# Side-chain swaps in a minibinder against a Flavobacteriaceae SgcJ/EcaC family oxidoreductase

The starting design is a 72-residue minibinder with two helices and a C-terminal loop. Its first helix lies along a helix of the target, an SgcJ/EcaC family oxidoreductase from Flavobacteriaceae, and its tail reaches in among the target's strands and loops. Nothing here was measured: all structures and binding effects are computational predictions.

Target sequence (possibly one domain of the protein): MKAKQFSLLISSFFLIFLNAGSTASFNKSGKNDFNNNKILEMKNEKMIHNVFKTYVDLWNKHDMPGWGKLFTADTDFITWSGVRFKSNRENIDNHQKAHEILKEQGQNMTYKLTLYDIGYIGNDVALVHAGWEWSDFKTDKGNENRTGILTMLMIKEHESWLIRATQNTRTDKIPK

Starting binder: SSETFSDLLDFAIEANKEHRKFLDRLKEEHKENPGEMSDEEFDEYIRRKRREFHEFMSRVFAKYGFVYDGPG

In silico complex, binder last:
């Protein structure tokens, strides 16, 4: 390790330690709030992870009415091809129709999601990025692997995390 | 509009059902009476019919400014 990098490592460590120690040592009530905030954050992460686990399961089962329960009534969904649905009713109806086409095509239902990050905005709003992969997707030119990124605004309502807005961006080559 | 896209999806559902029936009939006819066409030649004929159908559907969607290539 070069001396310059080692010095930066020590400085960063010291700064982090001082910040954490100062917060914990100054306020007994603040220490309890700090611990409670960590517990709440862990609960929120688990809840959001479970939303995306359910998202994948229901997508692969073609259950779009069930999948739609993960969204708010006024959700906004922009597809990878730029089609915008302005309500959950439109979101469900159009996704259900698209999944009927997938069934008729005998499509491989191998959709997967990886949660990349959660950025909380206060206690009840989260900006979420997740990567999706759809392996062995059948096309007229053979099977291909498709990938993309979901950018989602999520809100907490009545102790449930729901999807309020979605932008889907494909990251593989789009056919044609 | 999203209403136009929804109507195109309704069309695509019915078109895909009819195209599947067409391909199934061709496959059954080849199995019962292959004629001069080998299984490999028949498979290529089916692939060509699938490509022609996809190209047709793509042109219909593109006329209204949409892409016919999967959900999401």
């Amino acid at each position: 390790m070069k001396a310059k990098q080692f010095s930066l490592l020590i400085s960063s460590f010291f700064l982090i330690f001082l910040n954490a120690g100062s917060t914990a040592s100054f306020n007994k009530s603040g220490k309890n709030d700090f611990n409670n905030n960590k517990i709440l954050e862990m609960k929120n992460e688990k809840m959001i992870h479970n939303v995306f686990k359910t998202y994948v399961d229901l997508w692969n089962k073609h259950d779009m009415p069930g999948w739609g329960k993960l969204f708010t009534a006024d959700t906004d969904f922009i597809t990878w091809s730029g089609v915008r649905f302005k309500s959950n009713r439109e979101n469900i109806d159009n996704h259900q129709k698209a999944h009927e086409i997938l069934k008729e095509q005998g499509q491989n239902m191998t959709y997967k999601l990886t949660l990349y990050d959660i950025g909380y905005i206060g206690n009840d709003v989260a900006l979420v990025h997740a990567g999706w992969e759809w392996s062995d997707f059948k096309t007229d030119k053979g099977n291909e692997n498709r990938t993309g990124i979901l950018t989602m605004l999520m809100i907490k309502e009545h102790e449930s995390w729901l999807i309020r807005a979605t932008q889907n961006t494909r990251t593989d080559k789009i056919p044609k | 509009s999203s209403e136009t896209f929804s109507d195109l999806l309704d069309f695509a559902i019915e078109a895909n059902k009819e195209h599947r029936k067409f391909l199934d009939r061709l496959k059954e006819e080849h199995k019962e009476n292959p004629g001069e066409m080998s299984d490999e030649e028949f498979d290529e004929y089916i692939r060509r019919k699938r490509r022609e159908f996809h190209e047709f559907m793509s042109r219909v969607f593109a006329k209204y400014g949409f892409v016919y290539d999967g959900p999401g």

On the binder's first helix, Phe5 rests on target Val83 and Phe85, while Leu9, Ala12 and Ile13 cover the target stretch from Asn94 to Ile101. Binder Asp10 forms a salt bridge with target Lys97, and His54, on the second helix, meets target Asp140. In the tail, Asp69 pairs with target Arg146 and Arg170, and the backbones of Gly70 and Gly72 hydrogen-bond to target Trp80.

Every swap is made in the binder. Each design is built on and compared with the running best, initially the starting design.

## 1. Position 9

With lysine in place of Leu9, the design underperforms in silico by a wide margin and has no reliable pose. Leu9 lies against target Asn94 and Lys97. Lysine probably suits this spot poorly because it replaces a branched hydrophobic group with a positive charge beside another positive charge.

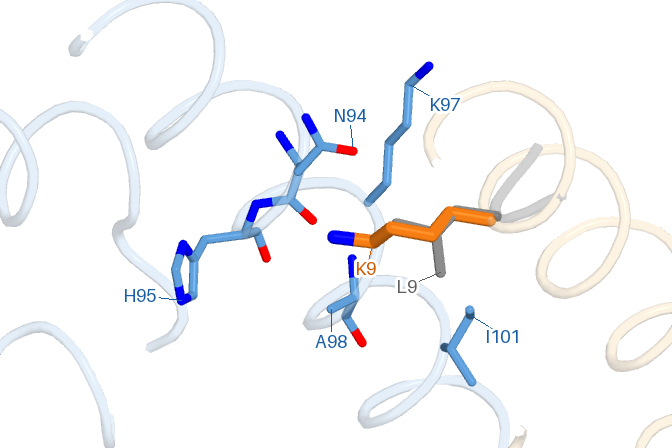
Lysine in place of Leu9, overlaid on the earlier pose near target Asn94 and Lys97, with the old side chain gray, the new one orange and target residues blue. In every panel, a dashed line is a polar contact in that particular model; the text goes by what most predictions agree on, which may be fewer bonds.

## 2. Positions 2, 6 and 67

Alanine in place of Ser2, leucine in place of Ser6 and leucine in place of Val67 are strongly disfavored by the calculation. The binder cannot be placed with confidence. The serines hydrogen-bond to target Glu90 and Lys97, respectively, which neither new side chain can do, and Val67 sits against target Trp80 and Ser81. Losing the hydroxyls may matter, but the swaps are not tested separately.

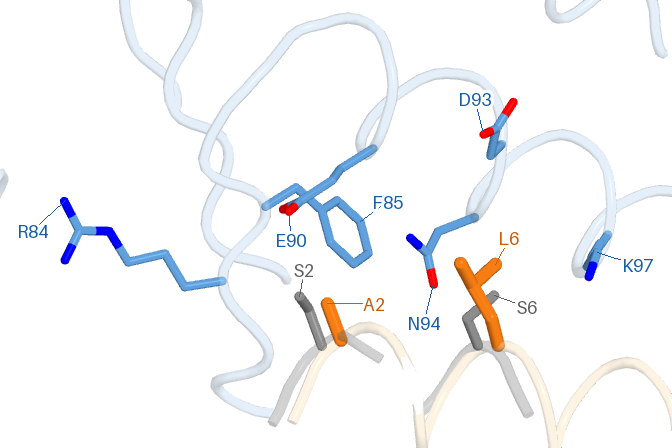
Alanine in place of Ser2 and leucine in place of Ser6, with target Glu90, Asn94 and Lys97.

## 3. Positions 9, 68 and 69

This design has arginine in place of Leu9, phenylalanine in place of Tyr68 and glutamate in place of Asp69, and the predicted effect is strongly negative. No dependable pose emerges. Arginine again brings positive charge toward target Lys97, phenylalanine lacks the hydroxyl available for bonding to target Gln105, and glutamate lengthens the acid that pairs with target Arg146 and Arg170. Any of these could contribute.

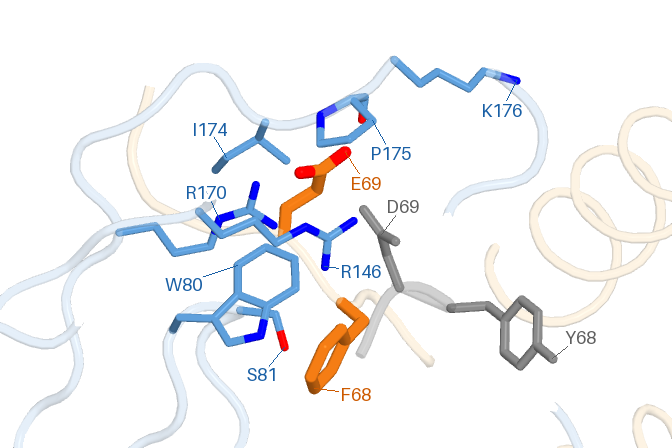
Glutamate in place of Asp69 and phenylalanine in place of Tyr68, overlaid on the earlier pose near target Trp80, Arg146 and Arg170.

## 4. Position 51

Lysine in place of Arg51 leaves the modelled interaction essentially unchanged. Both side chains on the second helix only graze target Asp140, and the positive charge is retained, so there is probably little to gain or lose. The starting design remains the running best.

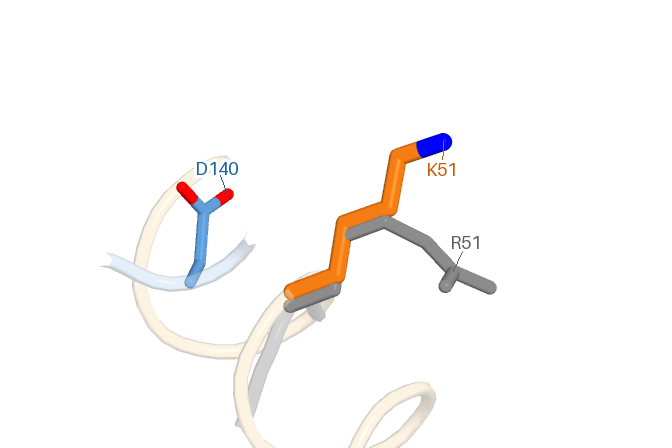
Lysine in place of Arg51, beside target Asp140.

## 5. Positions 9, 13 and 72

The modelled interaction gets much weaker with glutamine in place of Leu9, arginine in place of Ile13 and tyrosine in place of Gly72. The binder's position becomes uncertain. The helix swaps make polar a hydrophobic face that covers target Asn94, Lys97, Glu100 and Ile101, a plausible cause. Tyrosine adds bulk where glycine makes backbone bonds to target Trp80 and Asn168, but its own effect cannot be separated out.

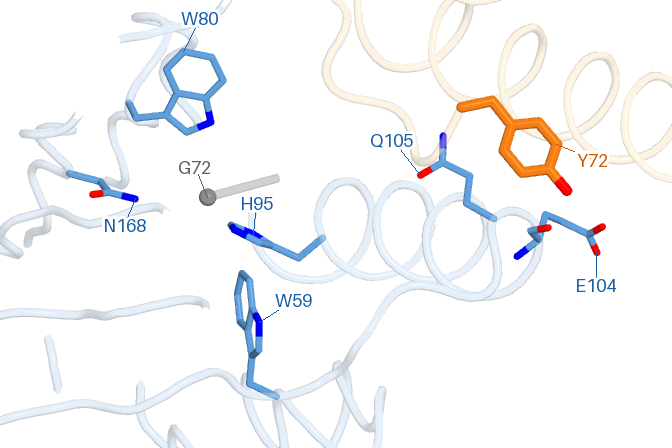
Tyrosine in place of Gly72, overlaid on the earlier pose near target Trp80, His95 and Asn168.

## 6. Positions 5, 13 and 51

A design with valine in place of Phe5, leucine in place of Ile13 and isoleucine in place of Arg51 underperforms badly in silico. The smaller valine only skims target Val83 and Phe85. Leu13 keeps target Glu100 and Ile101 but loses Lys97, and target Ile101 now meets binder Leu9 instead of Ala12. Position 51 stays peripheral. The contacts suggest that hydrophobic character is not enough on the first helix, and that size and shape also count.

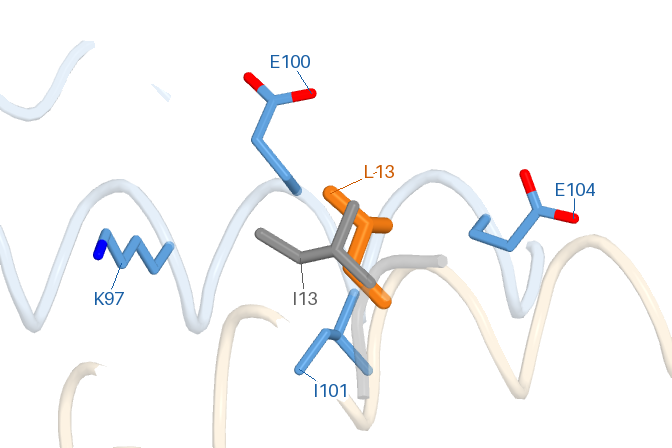
Leucine in place of Ile13, with target Lys97, Glu100 and Ile101.

## 7. Positions 50, 51 and 69

The calculation heavily disfavors histidine in place of Arg50, isoleucine in place of Arg51 and asparagine in place of Asp69. It finds no trustworthy pose. Both arginines lie at the fringe of the interface near target Asp140, while Asp69 forms salt bridges with target Arg146 and Arg170. Charge complementarity is thus reduced at two sites, and their shares in the result are unknown.

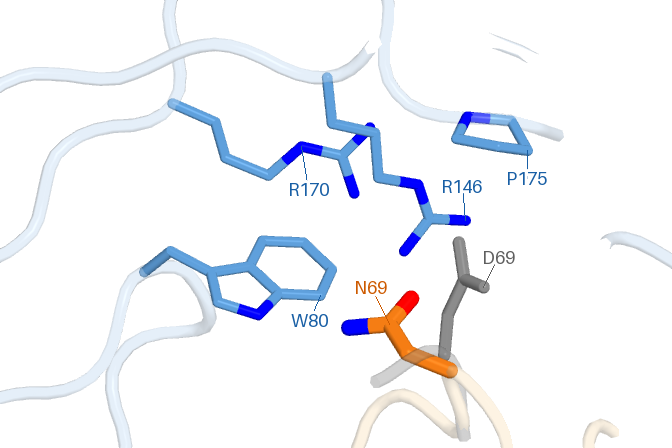
Asparagine in place of Asp69, overlaid on the earlier pose near target Trp80, Arg146 and Arg170.

## 8. Position 72

With phenylalanine in place of Gly72, the design outperforms the running best in silico. Glycine offers only backbone bonds, to target Trp80 and Asn168. Phenylalanine keeps the bond to Asn168 and sets its ring among target Thr79, Phe85, Asn94, His95 and Ala98, while binder Pro71 gains contact with target Phe137. Filling this pocket probably explains the gain. The design becomes the running best.

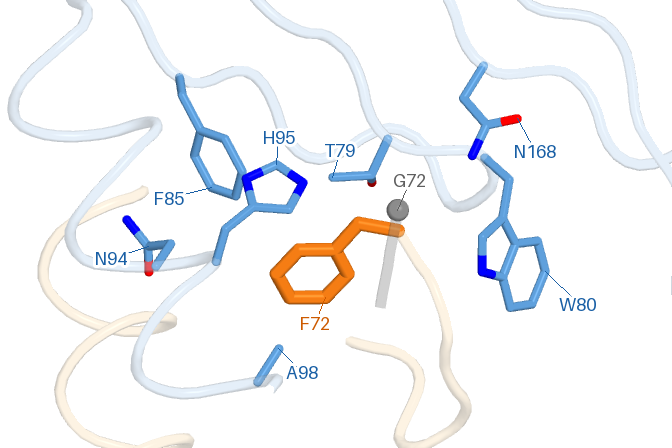
Phenylalanine in place of Gly72, with target Thr79, Phe85, Asn94, His95 and Ala98.

## 9. Positions 2, 69 and 72

Asparagine in place of Ser2, glycine in place of Asp69 and asparagine in place of Phe72 have a roughly neutral predicted effect. Asn2 hydrogen-bonds to target Glu90 and the Arg84 backbone, which serine only brushes in the running best. Asn72 still occupies the pocket and bonds to the backbone of target Asn94. Gly69 gives up the salt bridges, and binder Asn16 loses target Glu104 and Gln105.

Gains may offset losses, and the acid at position 69 is evidently dispensable in this combination. The swaps are not kept.

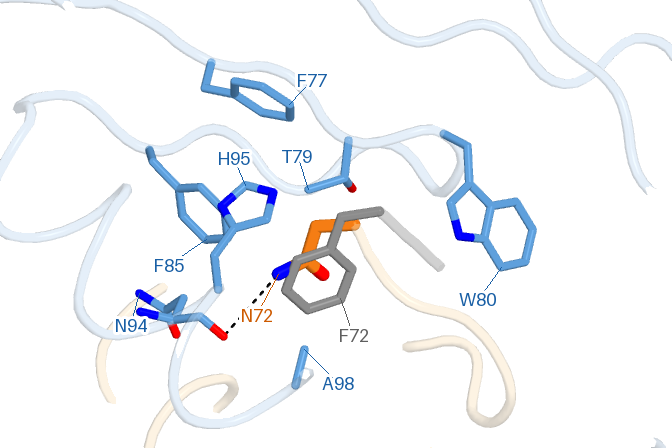
Asparagine in place of Phe72, with target Thr79, Phe85, Asn94 and His95.

## 10. Position 70

Valine in place of Gly70 performs about the same as the running best in silico. Glycine makes little contact in that model, whereas valine reaches target Ala98 and Ile101. Binder Asn16 loses its hydrogen bond to target Gln105, which may cancel the benefit of the added packing. Design 8 remains the running best.

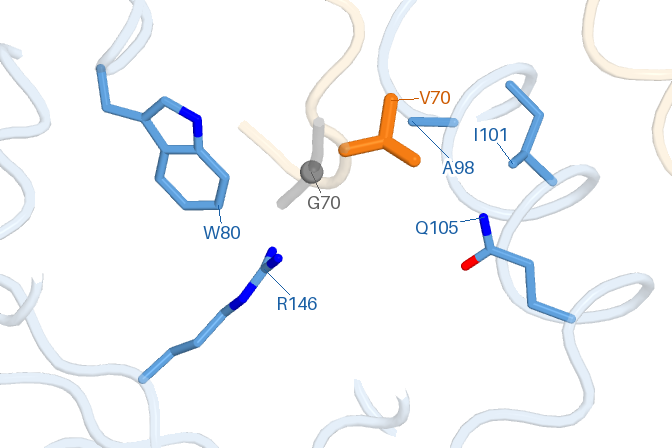
Valine in place of Gly70, with target Trp80, Ala98 and Ile101.

## 11. Position 9

The modelled interaction gets weaker with phenylalanine in place of Leu9. The ring keeps target Asn94 and Lys97 and extends to Ala98 and Ile101, but the tail loses ground. Binder Pro71 gives up its backbone bond to target Trp80 and its contact with Phe137, and binder Phe72 parts from target Thr79. Extra bulk on the helix appears to unsettle the tail, so the swap is dropped.

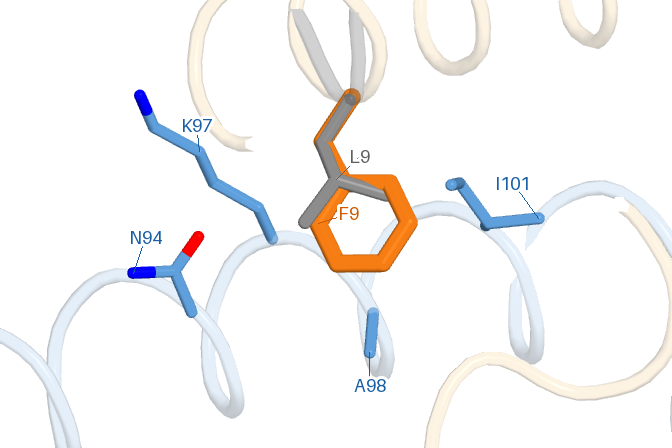
Phenylalanine in place of Leu9, with target Asn94, Lys97, Ala98 and Ile101.

## 12. Positions 17, 70 and 71

Arginine in place of Lys17, valine in place of Gly70 and serine in place of Pro71 are favored by the calculation. Where lysine only leans on target Glu104, arginine forms salt bridges with Glu100 and Glu104. Val70 covers target Ala98, Ile101 and Leu102. Ser71 loses proline's contact with target Trp59, but stays against Trp134 and Phe137 and adds hydrogen bonds to Trp80 and Arg146. Binder Asn16 loses its bond to target Gln105, and Val67 leaves target Trp80.

Valine alone was neutral in design 10, so the gain probably needs one or both of its partners. All three swaps enter the running best.

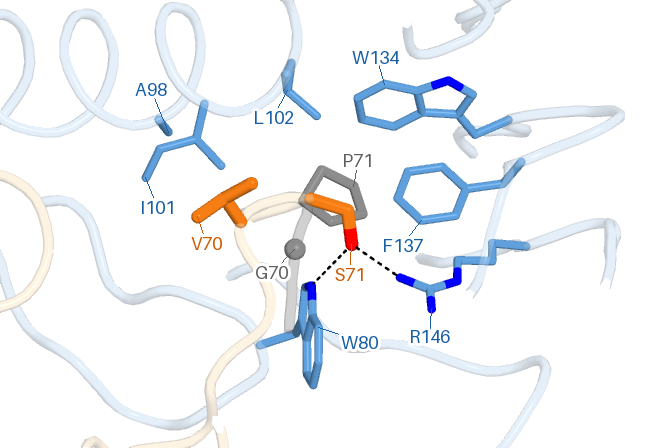
Serine in place of Pro71 and valine in place of Gly70, with target Trp80, Ala98, Ile101, Trp134 and Arg146.

## 13. Positions 16, 66 and 68

For arginine in place of Asn16, methionine in place of Phe66 and glutamate in place of Tyr68, the predicted effect is sharply negative. Arg16 lies on target Ile101 instead of Glu104, binder Arg17 also loses Glu104, and Ala12 loses Ile101. Met66 hardly reaches target Val83, which the phenylalanine ring covers. Glu68 trades a hydrogen bond to target Gln105 for a salt bridge with Arg146. That bridge and a new bond from binder His54 to target Asp140 apparently cannot compensate.

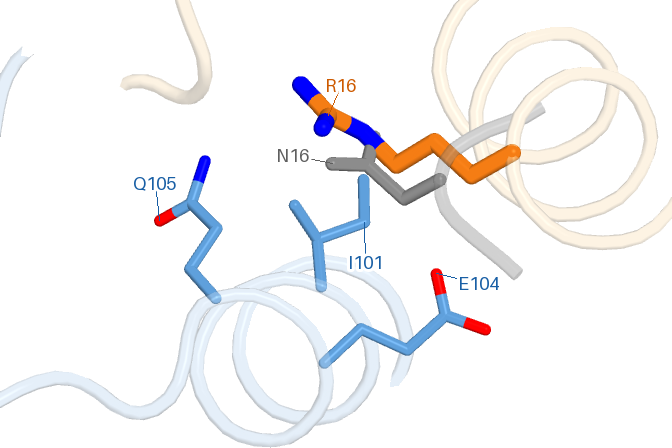
Arginine in place of Asn16, with target Ile101, Glu104 and Gln105.

## 14. Positions 16, 51 and 71

The calculation is largely indifferent to threonine in place of Asn16, histidine in place of Arg51 and isoleucine in place of Ser71. Thr16 stays against target Glu104, and His51 hydrogen-bonds to target Asp140. Ile71 keeps the backbone bond to target Trp80 and exchanges serine's side-chain bonds for packing that extends to Trp132 and Arg146.

Elsewhere, binder Val67 and Phe72 regain contact with target Trp80. However, Arg17 loses target Glu100, Tyr68 loses its bond to target Gln105, and binder Glu55 approaches the like-charged target Asp140. The changes seem to balance, and none is kept.

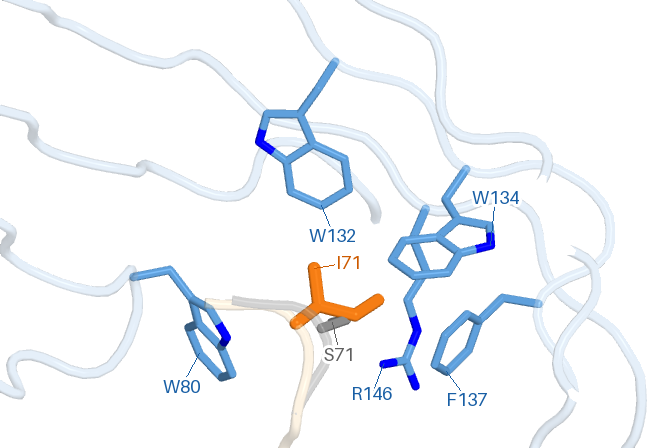
Isoleucine in place of Ser71, with target Trp80, Trp132, Trp134, Phe137 and Arg146.

## 15. Positions 17, 51 and 69

With glutamate in place of Arg17, glutamate in place of Arg51 and alanine in place of Asp69, the modelled interaction gets far weaker. No convincing pose remains. The charge reversals would face acids toward target Glu100, Glu104 and Asp140, and alanine cannot form a salt bridge with target Arg146. Repulsion is a likely contributor, since design 9 tolerates losing the acid at position 69.

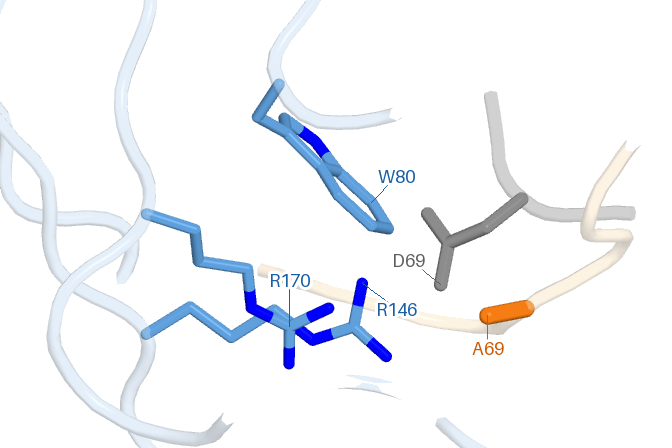
Alanine in place of Asp69, overlaid on the earlier pose near target Trp80, Arg146 and Arg170.

## 16. Positions 13, 51 and 72

Glutamate in place of Ile13, lysine in place of Arg51 and glutamate in place of Phe72 underperform severely in silico. The binding mode is unresolved. Glu13 would put an acid on target Ile101, next to Glu100, and Glu72 would carry a charge into the pocket that holds phenylalanine. These are the likelier causes, as lysine at position 51 made no difference in design 4.

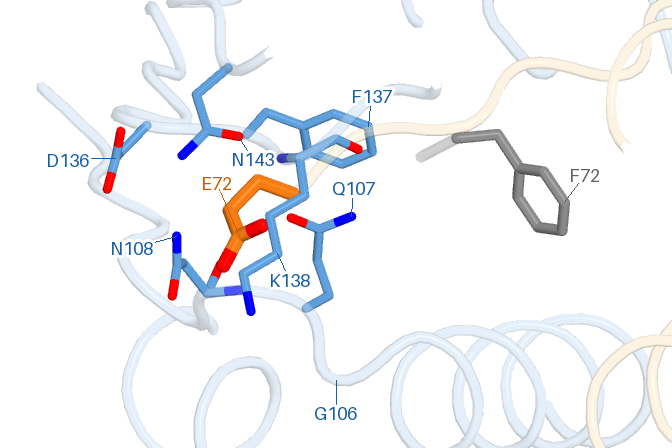
Glutamate in place of Phe72, overlaid on the earlier pose, with target Gln107, Asp136, Phe137 and Lys138.

## 17. Position 72

Leucine in place of Phe72 makes little difference to the modelled interaction. It retains target Thr79, His95 and Ala98 and the backbone bond to Asn168, while losing Phe85 and Asn94. The pocket therefore seems not to require an aromatic ring. The running best keeps phenylalanine.

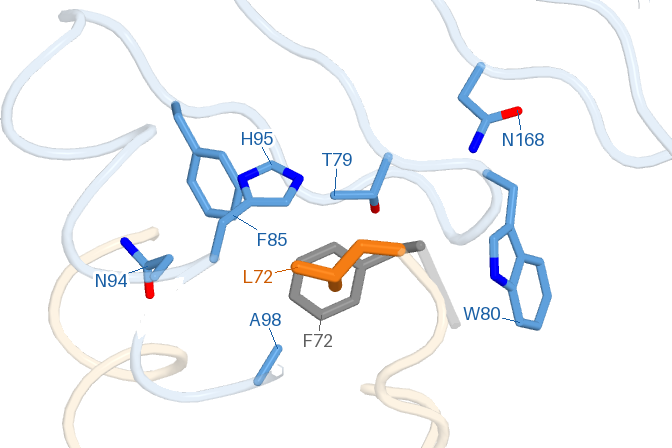
Leucine in place of Phe72, with target Thr79, Phe85, His95, Ala98 and Asn168.

## The best design and what the target wants

Design 12 is the best overall. It carries Arg17, Val70, Ser71 and Phe72, has a confidently predicted interface, and far outperforms the starting design in silico.

Final binder: SSETFSDLLDFAIEANREHRKFLDRLKEEHKENPGEMSDEEFDEYIRRKRREFHEFMSRVFAKYGFVYDVSF

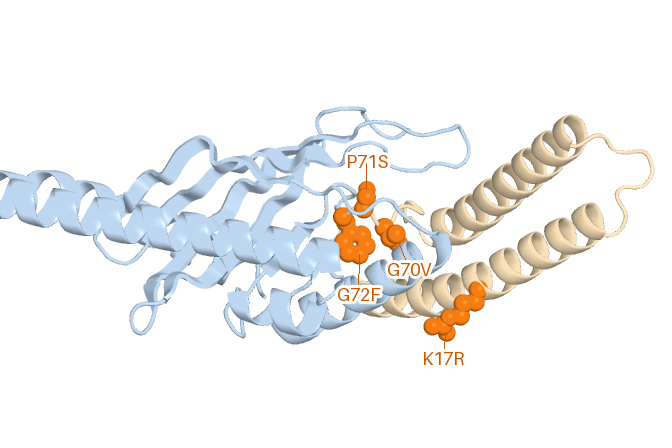
The final complex, with the target pale blue, the binder pale orange and the side chains that differ from the start as orange spheres.

The predictions favor a closely fitted hydrophobic face on the binder's first helix: Phe5 on target Val83 and Phe85, and Leu9, Ala12 and Ile13 along target Asn94 to Ile101. Leucine fares best among the residues tried at position 9, where both lysine and phenylalanine are disfavored alone. Polar partners flank this face, with Ser2 and Ser6 bonding to target Glu90 and Lys97, Asp10 pairing with Lys97, and Arg17 and Arg20 meeting the acidic patch at target Glu100 and Glu104.

In the tail, the calculation favors an uncharged side chain at position 72 that fills the pocket by target Thr79, His95 and Ala98. Phenylalanine gives the only gain traceable to a single swap, and leucine does about as well. Val70 and Ser71 are favored in combination with Arg17. Phe66, Tyr68 and Asp69 complete the interface, although Asp69 can be lost in at least one combination, and position 51 accepts lysine or histidine in the designs tested.

The predictions argue against charge or extra bulk at position 9. Less directly, because the evidence comes from combined swaps, they argue against shrinking Phe5, stripping the hydroxyls from Ser2 and Ser6, placing charges at positions 13 or 72, and facing the target's acidic residues with more acids.